User: The target is a haloacid dehalogenase (HAD) superfamily hydrolase from Lactobacillaceae.

Target sequence: MFKAVIFDMDGVLVNSEEFYFNRRMSYFEEKGLHPGSTDIHDYLGMSNNQVWAALVPDPEQRDVLRKDYLVYQDTHPIDYSRFLNAGVVNLLKSLRTHGMAIGLASAGIYADIFRMLSECHIRPFFDQVLSGEAVPNNKPAPDIYVEISGKLGVEVGQCLVIEDSSNGIQAAKDAGMTTWAVDQAQYNVDQSRADRIVSGMDEIRKTLK

Starting minibinder: MTKEEILEKVAKLFNGQYYFKESEKKGAKEIDELIKKEGLTPEEFEELIKELPYNEYYKAKYFFDGYEEEYLGR

A model of the two together, with the target as the first chain:
Amino acid sequence: MFKAVIFDMDGVLVNSEEFYFNRRMSYFEEKGLHPGSTDIHDYLGMSNNQVWAALVPDPEQRDVLRKDYLVYQDTHPIDYSRFLNAGVVNLLKSLRTHGMAIGLASAGIYADIFRMLSECHIRPFFDQVLSGEAVPNNKPAPDIYVEISGKLGVEVGQCLVIEDSSNGIQAAKDAGMTTWAVDQAQYNVDQSRADRIVSGMDEIRKTLK
Amino acid sequence: MTKEEILEKVAKLFNGQYYFKESEKKGAKEIDELIKKEGLTPEEFEELIKELPYNEYYKAKYFFDGYEEEYLGR
Repeated sequence: MFKAVIFDMDGVLVNSEEFYFNRRMSYFEEKGLHPGSTDIHDYLGMSNNQVWAALVPDPEQRDVLRKDYLVYQDTHPIDYSRFLNAGVVNLLKSLRTHGMAIGLASAGIYADIFRMLSECHIRPFFDQVLSGEAVPNNKPAPDIYVEISGKLGVEVGQCLVIEDSSNGIQAAKDAGMTTWAVDQAQYNVDQSRADRIVSGMDEIRKTLK
Repeated sequence: MTKEEILEKVAKLFNGQYYFKESEKKGAKEIDELIKKEGLTPEEFEELIKELPYNEYYKAKYFFDGYEEEYLGR
């Protein structure tokens, strides 16, 4: 049925959200400061601007701490290998065995994508890798999915997209592709446009055989 | 070439917007040729590219990993 599977990165291949939350908490602890909340659920689903407004309600203090955090962020990078979602490698191997084309389409920058691929040792599985920085309009626009299907040489009706976010699902659906969403009910993400909601990589693998 | 000239060439060489298997082989070959031309060891080249900004570094690192695999069997 499908000739290609196209993966999103964050929330699909890697569970990076918990790391980003814990890194912010560690920063505030090291500075002897109290963040607005120590509960991850008070930040999930928020934009970076919304997260920082919740972390530091005073705008002047927020600007200072946010700039300082960029240094902390750069010196405390995620180790992607520790956050690779369960079943990713088994799924990728199964897709290769069945002769399916494999793509990676991320809203993020190439540097982060390439670092994840290297640290998780999954670079060889991907036939095409495309960053949102390489297309005119990032997700939720369909541009990234239209471009990667062209590079894979597979028509949109034969592509399966694995996503988790409202923006990513919208991008894939607007590109005319079948879209399965990794369940994000705990984050109140609107996944209603997805053609199927799956619990994780093992369910995808078993459904695709 | 000077250090700065090598880094500038590397940054331009890997500033592609699309990455696929054929690009990996071409990039690995270009790294092999540059290392040999400049009389560098692979380790010296790997250390040198760390001076690139984050984005350029990880693009160069991606192709260097391909070079190591293809040319050094690593």

Expert: Every structure and effect on binding described here is a computed prediction, not a measurement.

User: Binder Tyr54, in helix 4, rests on target Ala111 and hydrogen-bonds to Asp112 and Arg115. What would you anticipate from Tyr54Ser?

Expert: A steep predicted decline, with no reliable bound arrangement. Serine keeps a hydroxyl but probably lacks the reach for those bonds and the bulk to cover Ala111. The starting design remains the current lead.

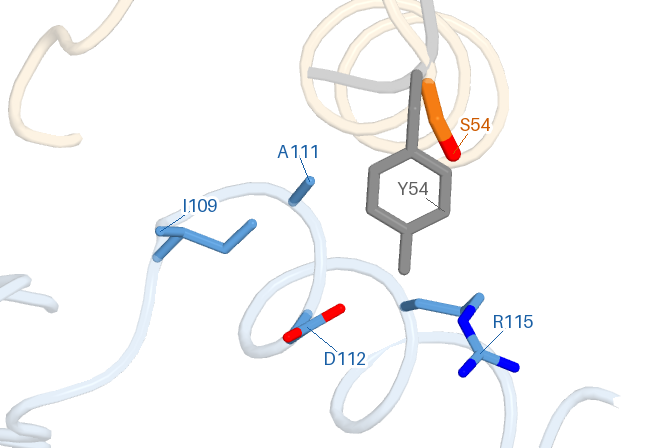
Tyr54Ser, with the old side chain gray, the new one orange, and target Ala111, Asp112 and Arg115 blue. These views use one predicted model apiece and draw its polar contacts as dashes; the text counts only contacts that most of the models share.

User: Binder loop residue Tyr19 contacts target Tyr110 and Phe114 and pairs backbones with Val129, while the binder's Asp65, in helix 4, grazes target Ser118 and Arg123. True or false: Tyr19Asp + Asp65Glu boosts affinity.

Expert: True, predicted affinity goes up, making this the current lead. Asp19 hydrogen-bonds to target Gln128, and Glu65 to Ser118, plausibly through its extra reach. Binder Phe14 now meets both target rings, and binder Phe20 meets Phe114. Neither change can be credited alone.

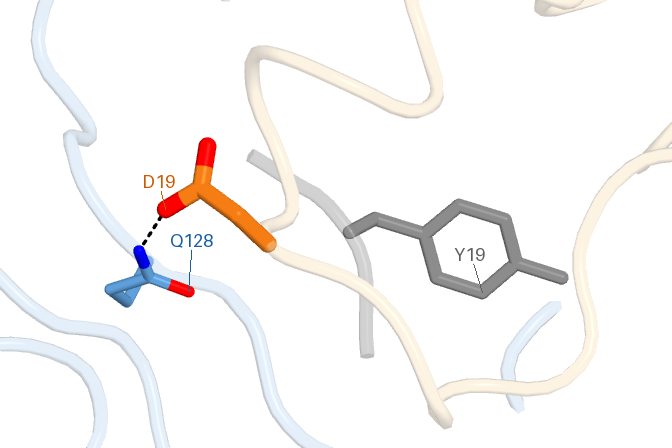
Tyr19Asp beside target Gln128.

User: Binder Tyr58, in helix 4, lies against target Ala111 and Arg115. What happens to affinity with Tyr58Arg?

Expert: Predicted affinity falls sharply, and no dependable complex emerges. Arginine removes the ring and brings positive charge near target Arg115, both probably unfavorable.

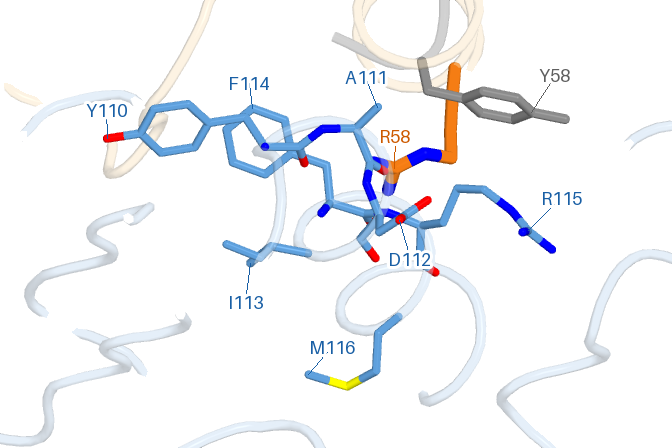
Tyr58Arg near target Ala111, Phe114 and Arg115.

User: Binder Phe14, in helix 1, touches target Tyr110 and Phe114, and binder Asp19 bonds to target Gln128. Does Phe14Leu + Asp19Ser enhance affinity over the current lead?

Expert: No, computed affinity is greatly diminished. Leu14 makes no lasting contact, Ser19 only brushes the target, and binder Tyr62 leaves target Leu117. Lost ring packing and the lost hydrogen bond could both contribute.

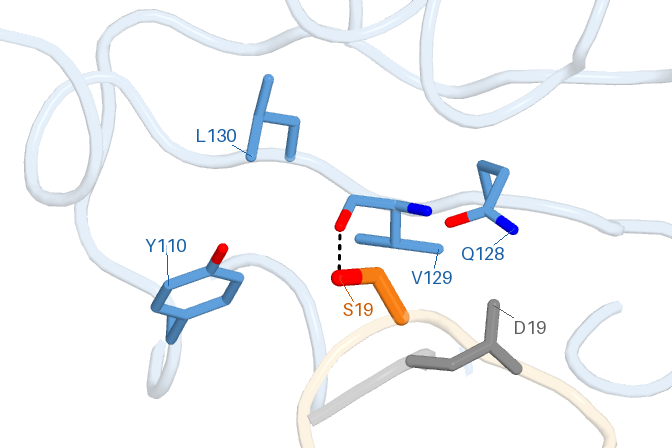
Asp19Ser near target Tyr110, Gln128, Val129 and Leu130.

User: In binder helix 4, Asn55 touches target Ala111, while Tyr62 contacts target Phe114, Leu117 and Arg123, hydrogen-bonding to the last. Is Asn55Tyr + Tyr62Gln expected to increase affinity?

Expert: No, a large decrease is expected, and the binder's placement becomes uncertain. Tyrosine may crowd position 55, or glutamine may fail to replace the ring's broad packing at 62.

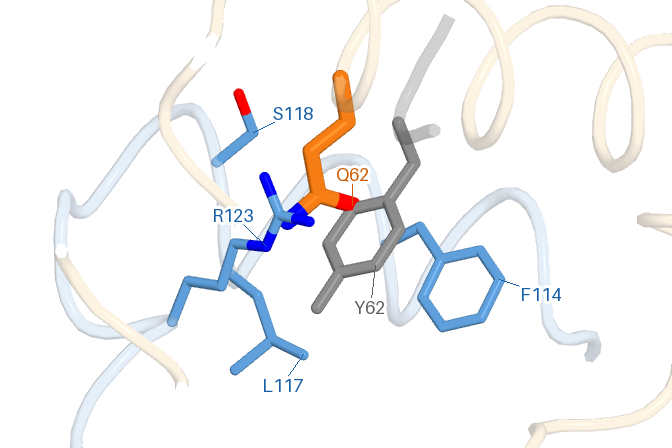
Tyr62Gln near target Phe114, Leu117, Ser118 and Arg123.

User: Binder Tyr58 sits on target Ala111 and Arg115, and binder Glu69, farther along helix 4, skims target Arg123. What would you anticipate from Tyr58Lys + Glu69Asn?

Expert: A large predicted decline, without a convincing complex. As with arginine, replacing the ring at 58 with a positive charge is a likely cause, though Glu69Asn may contribute.

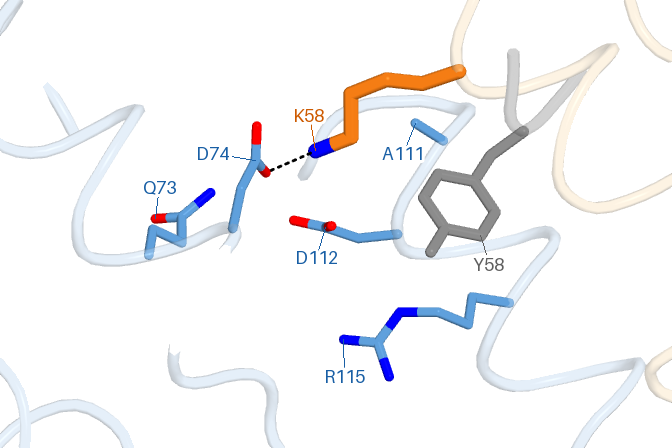
Tyr58Lys with target Ala111, Asp112 and Arg115.

User: Binder Lys21, in helix 2, hydrogen-bonds to the backbone of target Phe126. True or false: Lys21Trp boosts affinity.

Expert: False, modelled affinity goes down. Trp21 bonds to the backbones of target Phe126 and Asp127 and leans on Asp127, so the contacts do not explain the loss.

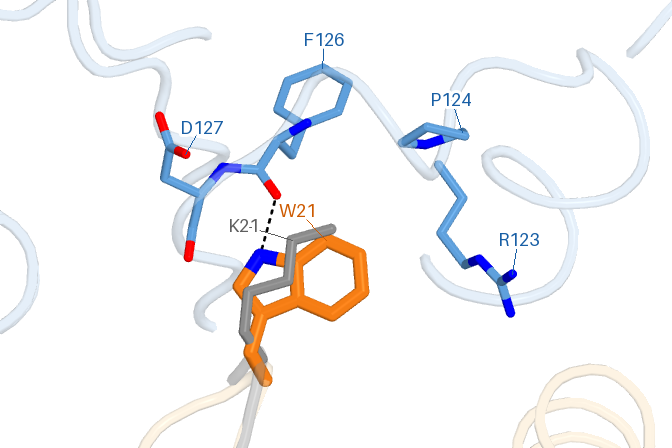
Lys21Trp beside target Phe126 and Asp127.

User: Binder Asp19 bonds to target Gln128, and binder Glu24, in helix 2, forms a salt bridge with target Arg123. What happens with Asp19Tyr + Glu24Asp?

Expert: Predicted affinity falls steeply, leaving no trustworthy placement. The starting design accommodates Tyr19, so the shorter acid at 24 may be failing to reach Arg123, but that change is not tried alone.

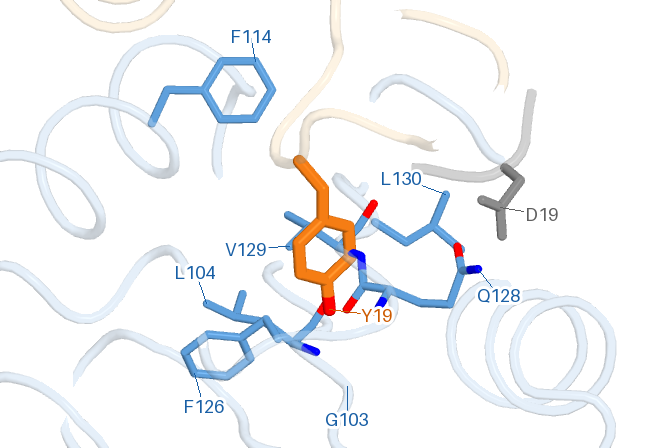
Asp19Tyr near target Phe114, Gln128 and Val129.

User: Binder Glu69 makes only glancing contact with target Arg123. Does Glu69Lys enhance affinity over the current lead?

Expert: No, predicted affinity is comparable, and the change is not kept. Lys69 has no stable contact, and binder Asn55 leaves target Ala111. Binder Glu65 gains a salt bridge to target Arg123, which may compensate.

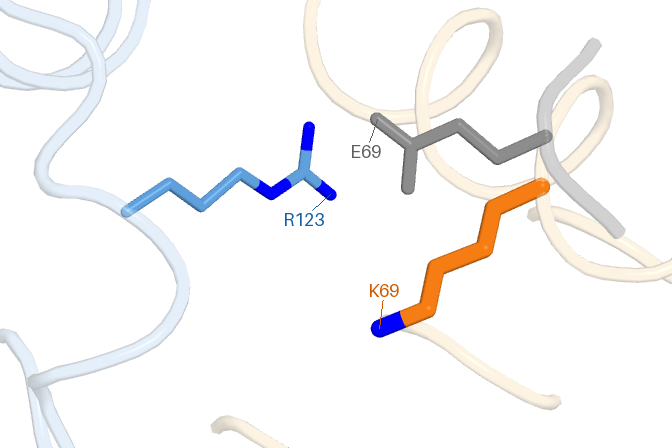
Glu69Lys near target Arg123.

User: Binder Glu70, in helix 4, has no persistent target contact. Is Glu70Lys expected to increase affinity?

Expert: No, essentially no change is expected, so the current lead stands. Lys70 also stays off the target, probably explaining the tolerance. Binder Glu65 gains a salt bridge with target Arg123, while binder Tyr62 loses target Leu117.

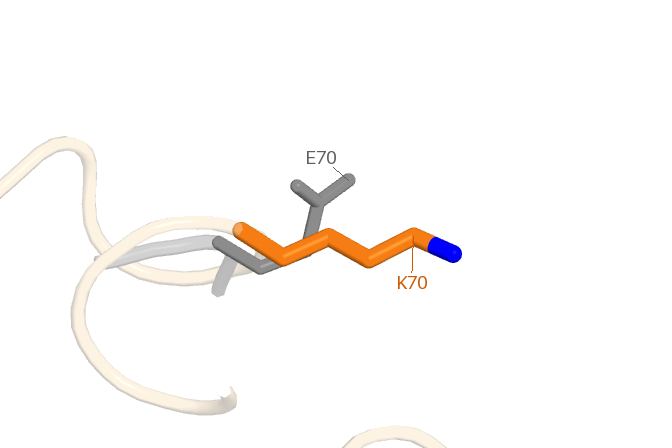
Glu70Lys, with no target residue close enough to show.

User: Binder Phe20, in helix 2, contacts target Phe114, Gln128 and Val129, with a backbone hydrogen bond to Gln128. Binder Tyr58 covers target Ala111 and Arg115. What would you anticipate from Phe20Val + Tyr58Trp?

Expert: A predicted improvement, and this becomes the current lead. Val20 retains only the packing against Gln128 and Val129, while Trp58 keeps both partners, perhaps covering them better with its larger ring. Binder Tyr18 gains target Tyr110, though binder Phe14 loses its packing and Lys21 its backbone bond. The two contributions cannot be separated.

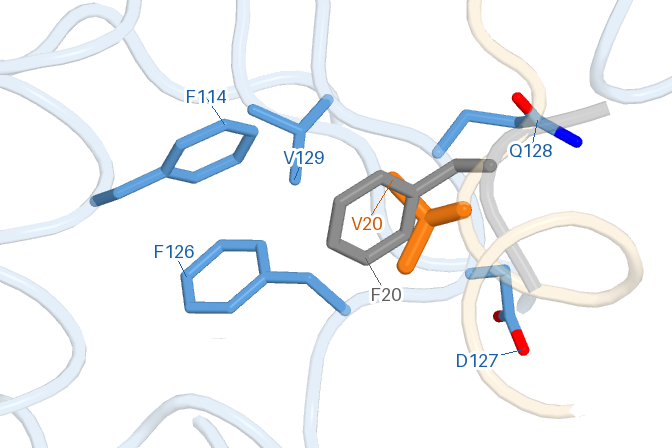
Phe20Val near target Phe114, Gln128 and Val129.

User: Binder Lys59, in helix 4, lies against target Phe114. True or false: Lys59Tyr boosts affinity.

Expert: True, computed affinity goes up, and the change is kept. Tyr59 contacts target Tyr110, Ala111 and Phe114, a largely nonpolar patch that probably suits a ring better than a charge. Binder Phe14 and Val20 also gain contact with target Tyr110.

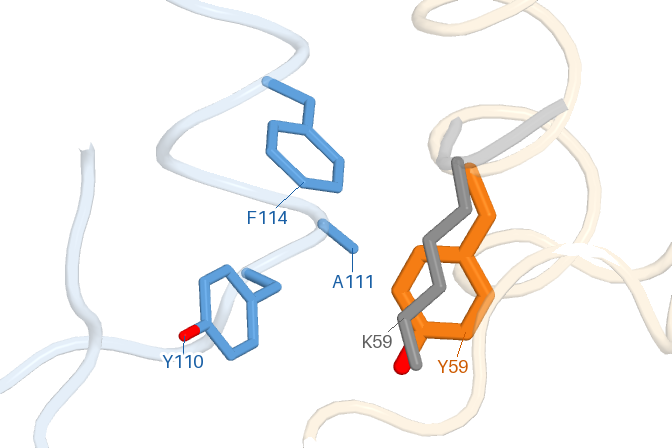
Lys59Tyr against target Tyr110, Ala111 and Phe114.

User: Binder Phe14 touches target Tyr110 and Phe114, and binder Trp58 spans target Ala111, Phe114 and Arg115. What happens with Phe14Ile + Trp58Ile?

Expert: Predicted affinity falls heavily, with no reliable docking. Isoleucine is hydrophobic but compact and branched, suggesting that one or both positions need a broad, flat surface.

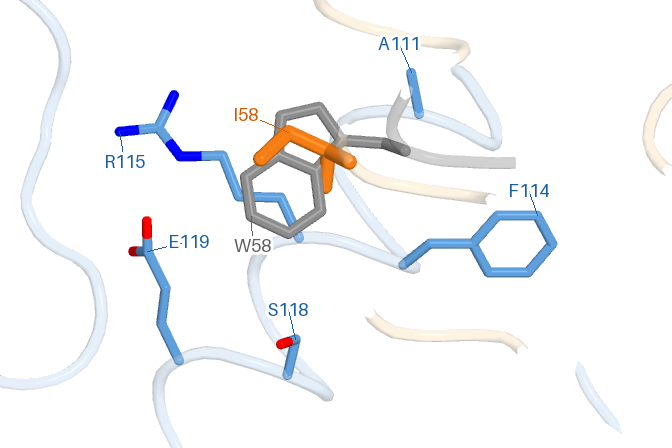
Trp58Ile near target Ala111, Phe114 and Arg115.

User: Binder Leu13, in helix 1, makes no lasting target contact. Does Leu13Met enhance affinity over the current lead?

Expert: Yes, predicted affinity is enhanced, and Met13 carries forward, although it has no stable target contact either. Binder Tyr18 gains packing against target Tyr110 and Glu133 and a backbone hydrogen bond to Tyr110, while binder Phe14, Glu24 and Tyr59 each lose some packing. The effect may be indirect, through repositioning of the loop.

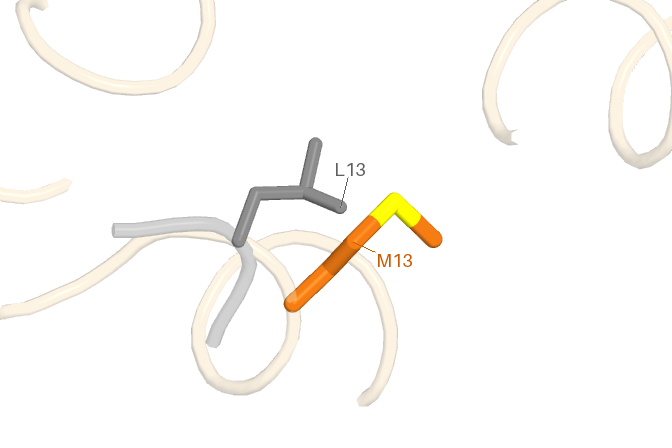
Leu13Met, with no target residue near enough to draw.

User: Binder Gly16, in that loop, has no consistent partner on the target. Is Gly16Asn expected to increase affinity?

Expert: No, it is expected to stay about level, and glycine remains. Asn16 finds no partner either, which probably explains the indifference.

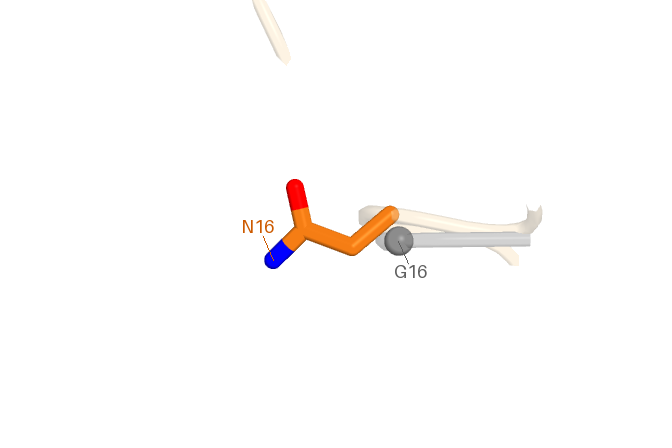
Gly16Asn, with no target residue in drawing range.

User: In binder helix 4, Glu65 hydrogen-bonds to target Ser118 and lies against it and Arg123, while Gly66 grazes target Arg123. What would you anticipate from Glu65Asp + Gly66Leu?

Expert: A large predicted decline. Leu66 settles against Arg123, but Asp65 scarcely reaches Ser118, and binder Lys21 and Glu22 lose their polar links to the target. The acid may be too short, or leucine's bulk may shift the binder.

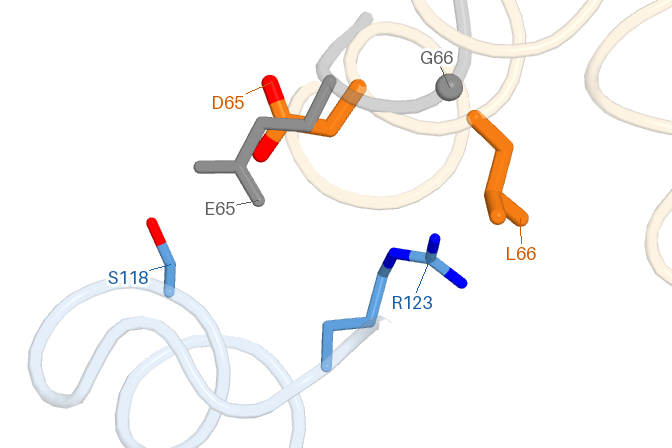
Glu65Asp + Gly66Leu beside target Ser118 and Arg123.

User: Binder Glu22, in helix 2, hydrogen-bonds to target Gln128 and forms a salt bridge with Lys151. True or false: Glu22Leu boosts affinity.

Expert: False, modelled affinity goes down. Leu22 holds no stable contact, presumably because a hydrocarbon side chain can replace neither polar interaction.

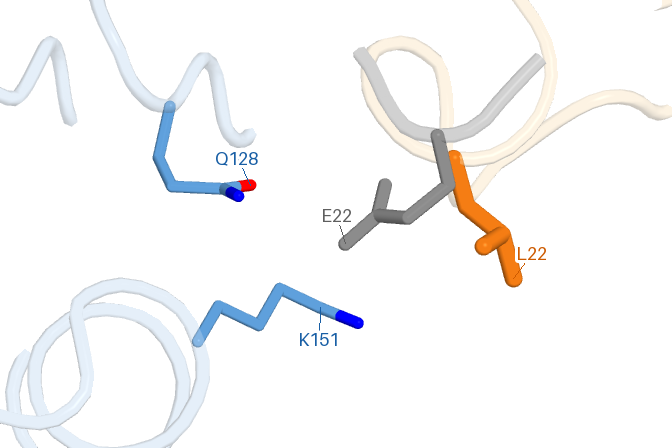
Glu22Leu near target Gln128 and Lys151.

User: Binder loop residue Tyr18 contacts target Tyr110, Glu133 and Ala134, with a backbone hydrogen bond to Tyr110. What happens with Tyr18Lys?

Expert: Predicted affinity holds about steady, and the current lead stays. Lys18 merely brushes Tyr110, and the contacts do not explain why that loss costs so little.

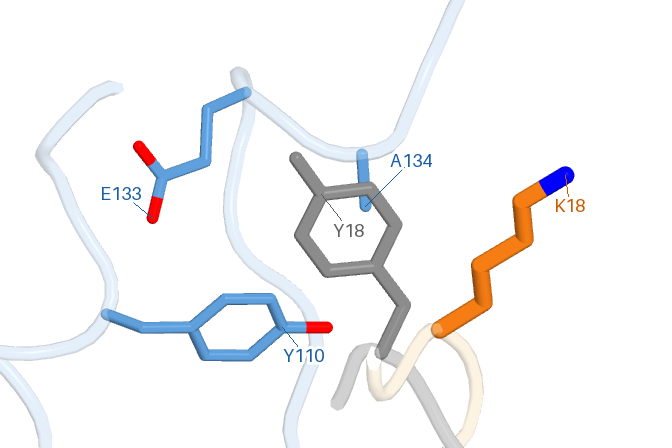
Tyr18Lys near target Tyr110, Glu133 and Ala134.

User: Which design is best overall?

Expert: The one carrying Leu13Met + Tyr19Asp + Phe20Val + Tyr58Trp + Lys59Tyr + Asp65Glu. It is predicted to bind far better than the start, with a confidently modelled interface.

Final sequence: MTKEEILEKVAKMFNGQYDVKESEKKGAKEIDELIKKEGLTPEEFEELIKELPYNEYWYAKYFFEGYEEEYLGR

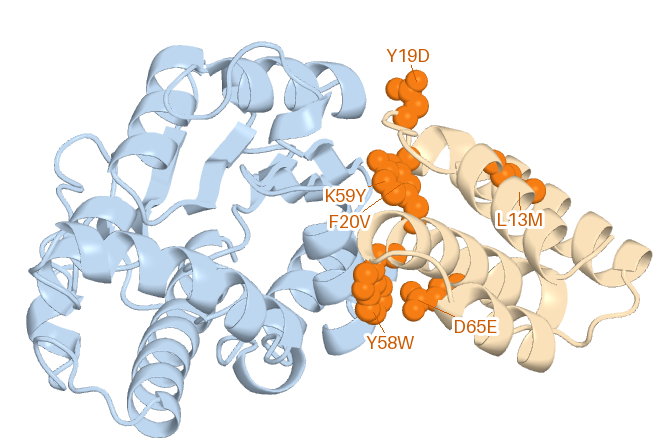
The final complex, with the target pale blue, the binder pale orange and the changed side chains as orange spheres.

User: What does this target want from a binder?

Expert: The predictions favor aromatic rings against the target helix bearing Tyr110, Ala111, Phe114 and Arg115. Binder Tyr54, Trp58, Tyr59 and Tyr62 supply them, and single changes support rings at 54, 58 and 59. Beside them, a smaller valine serves at binder position 20.

Around that core, they favor acids that reach polar partners: binder Asp19 and Glu22 for target Lys151, Glu22 also for Gln128, Glu24 for Arg123, and Glu65 for Ser118. Of these, only Glu22 is tested alone. Methionine at binder position 13 appears to help indirectly, while 16, 18, 69 and 70 tolerate the replacements tried.

They disfavor serine at binder position 54, positive charge at 58, tryptophan at 21 and leucine at 22. Paired changes also caution, less conclusively, against shortening Glu24 or Glu65 and against removing the rings at 14 and 62.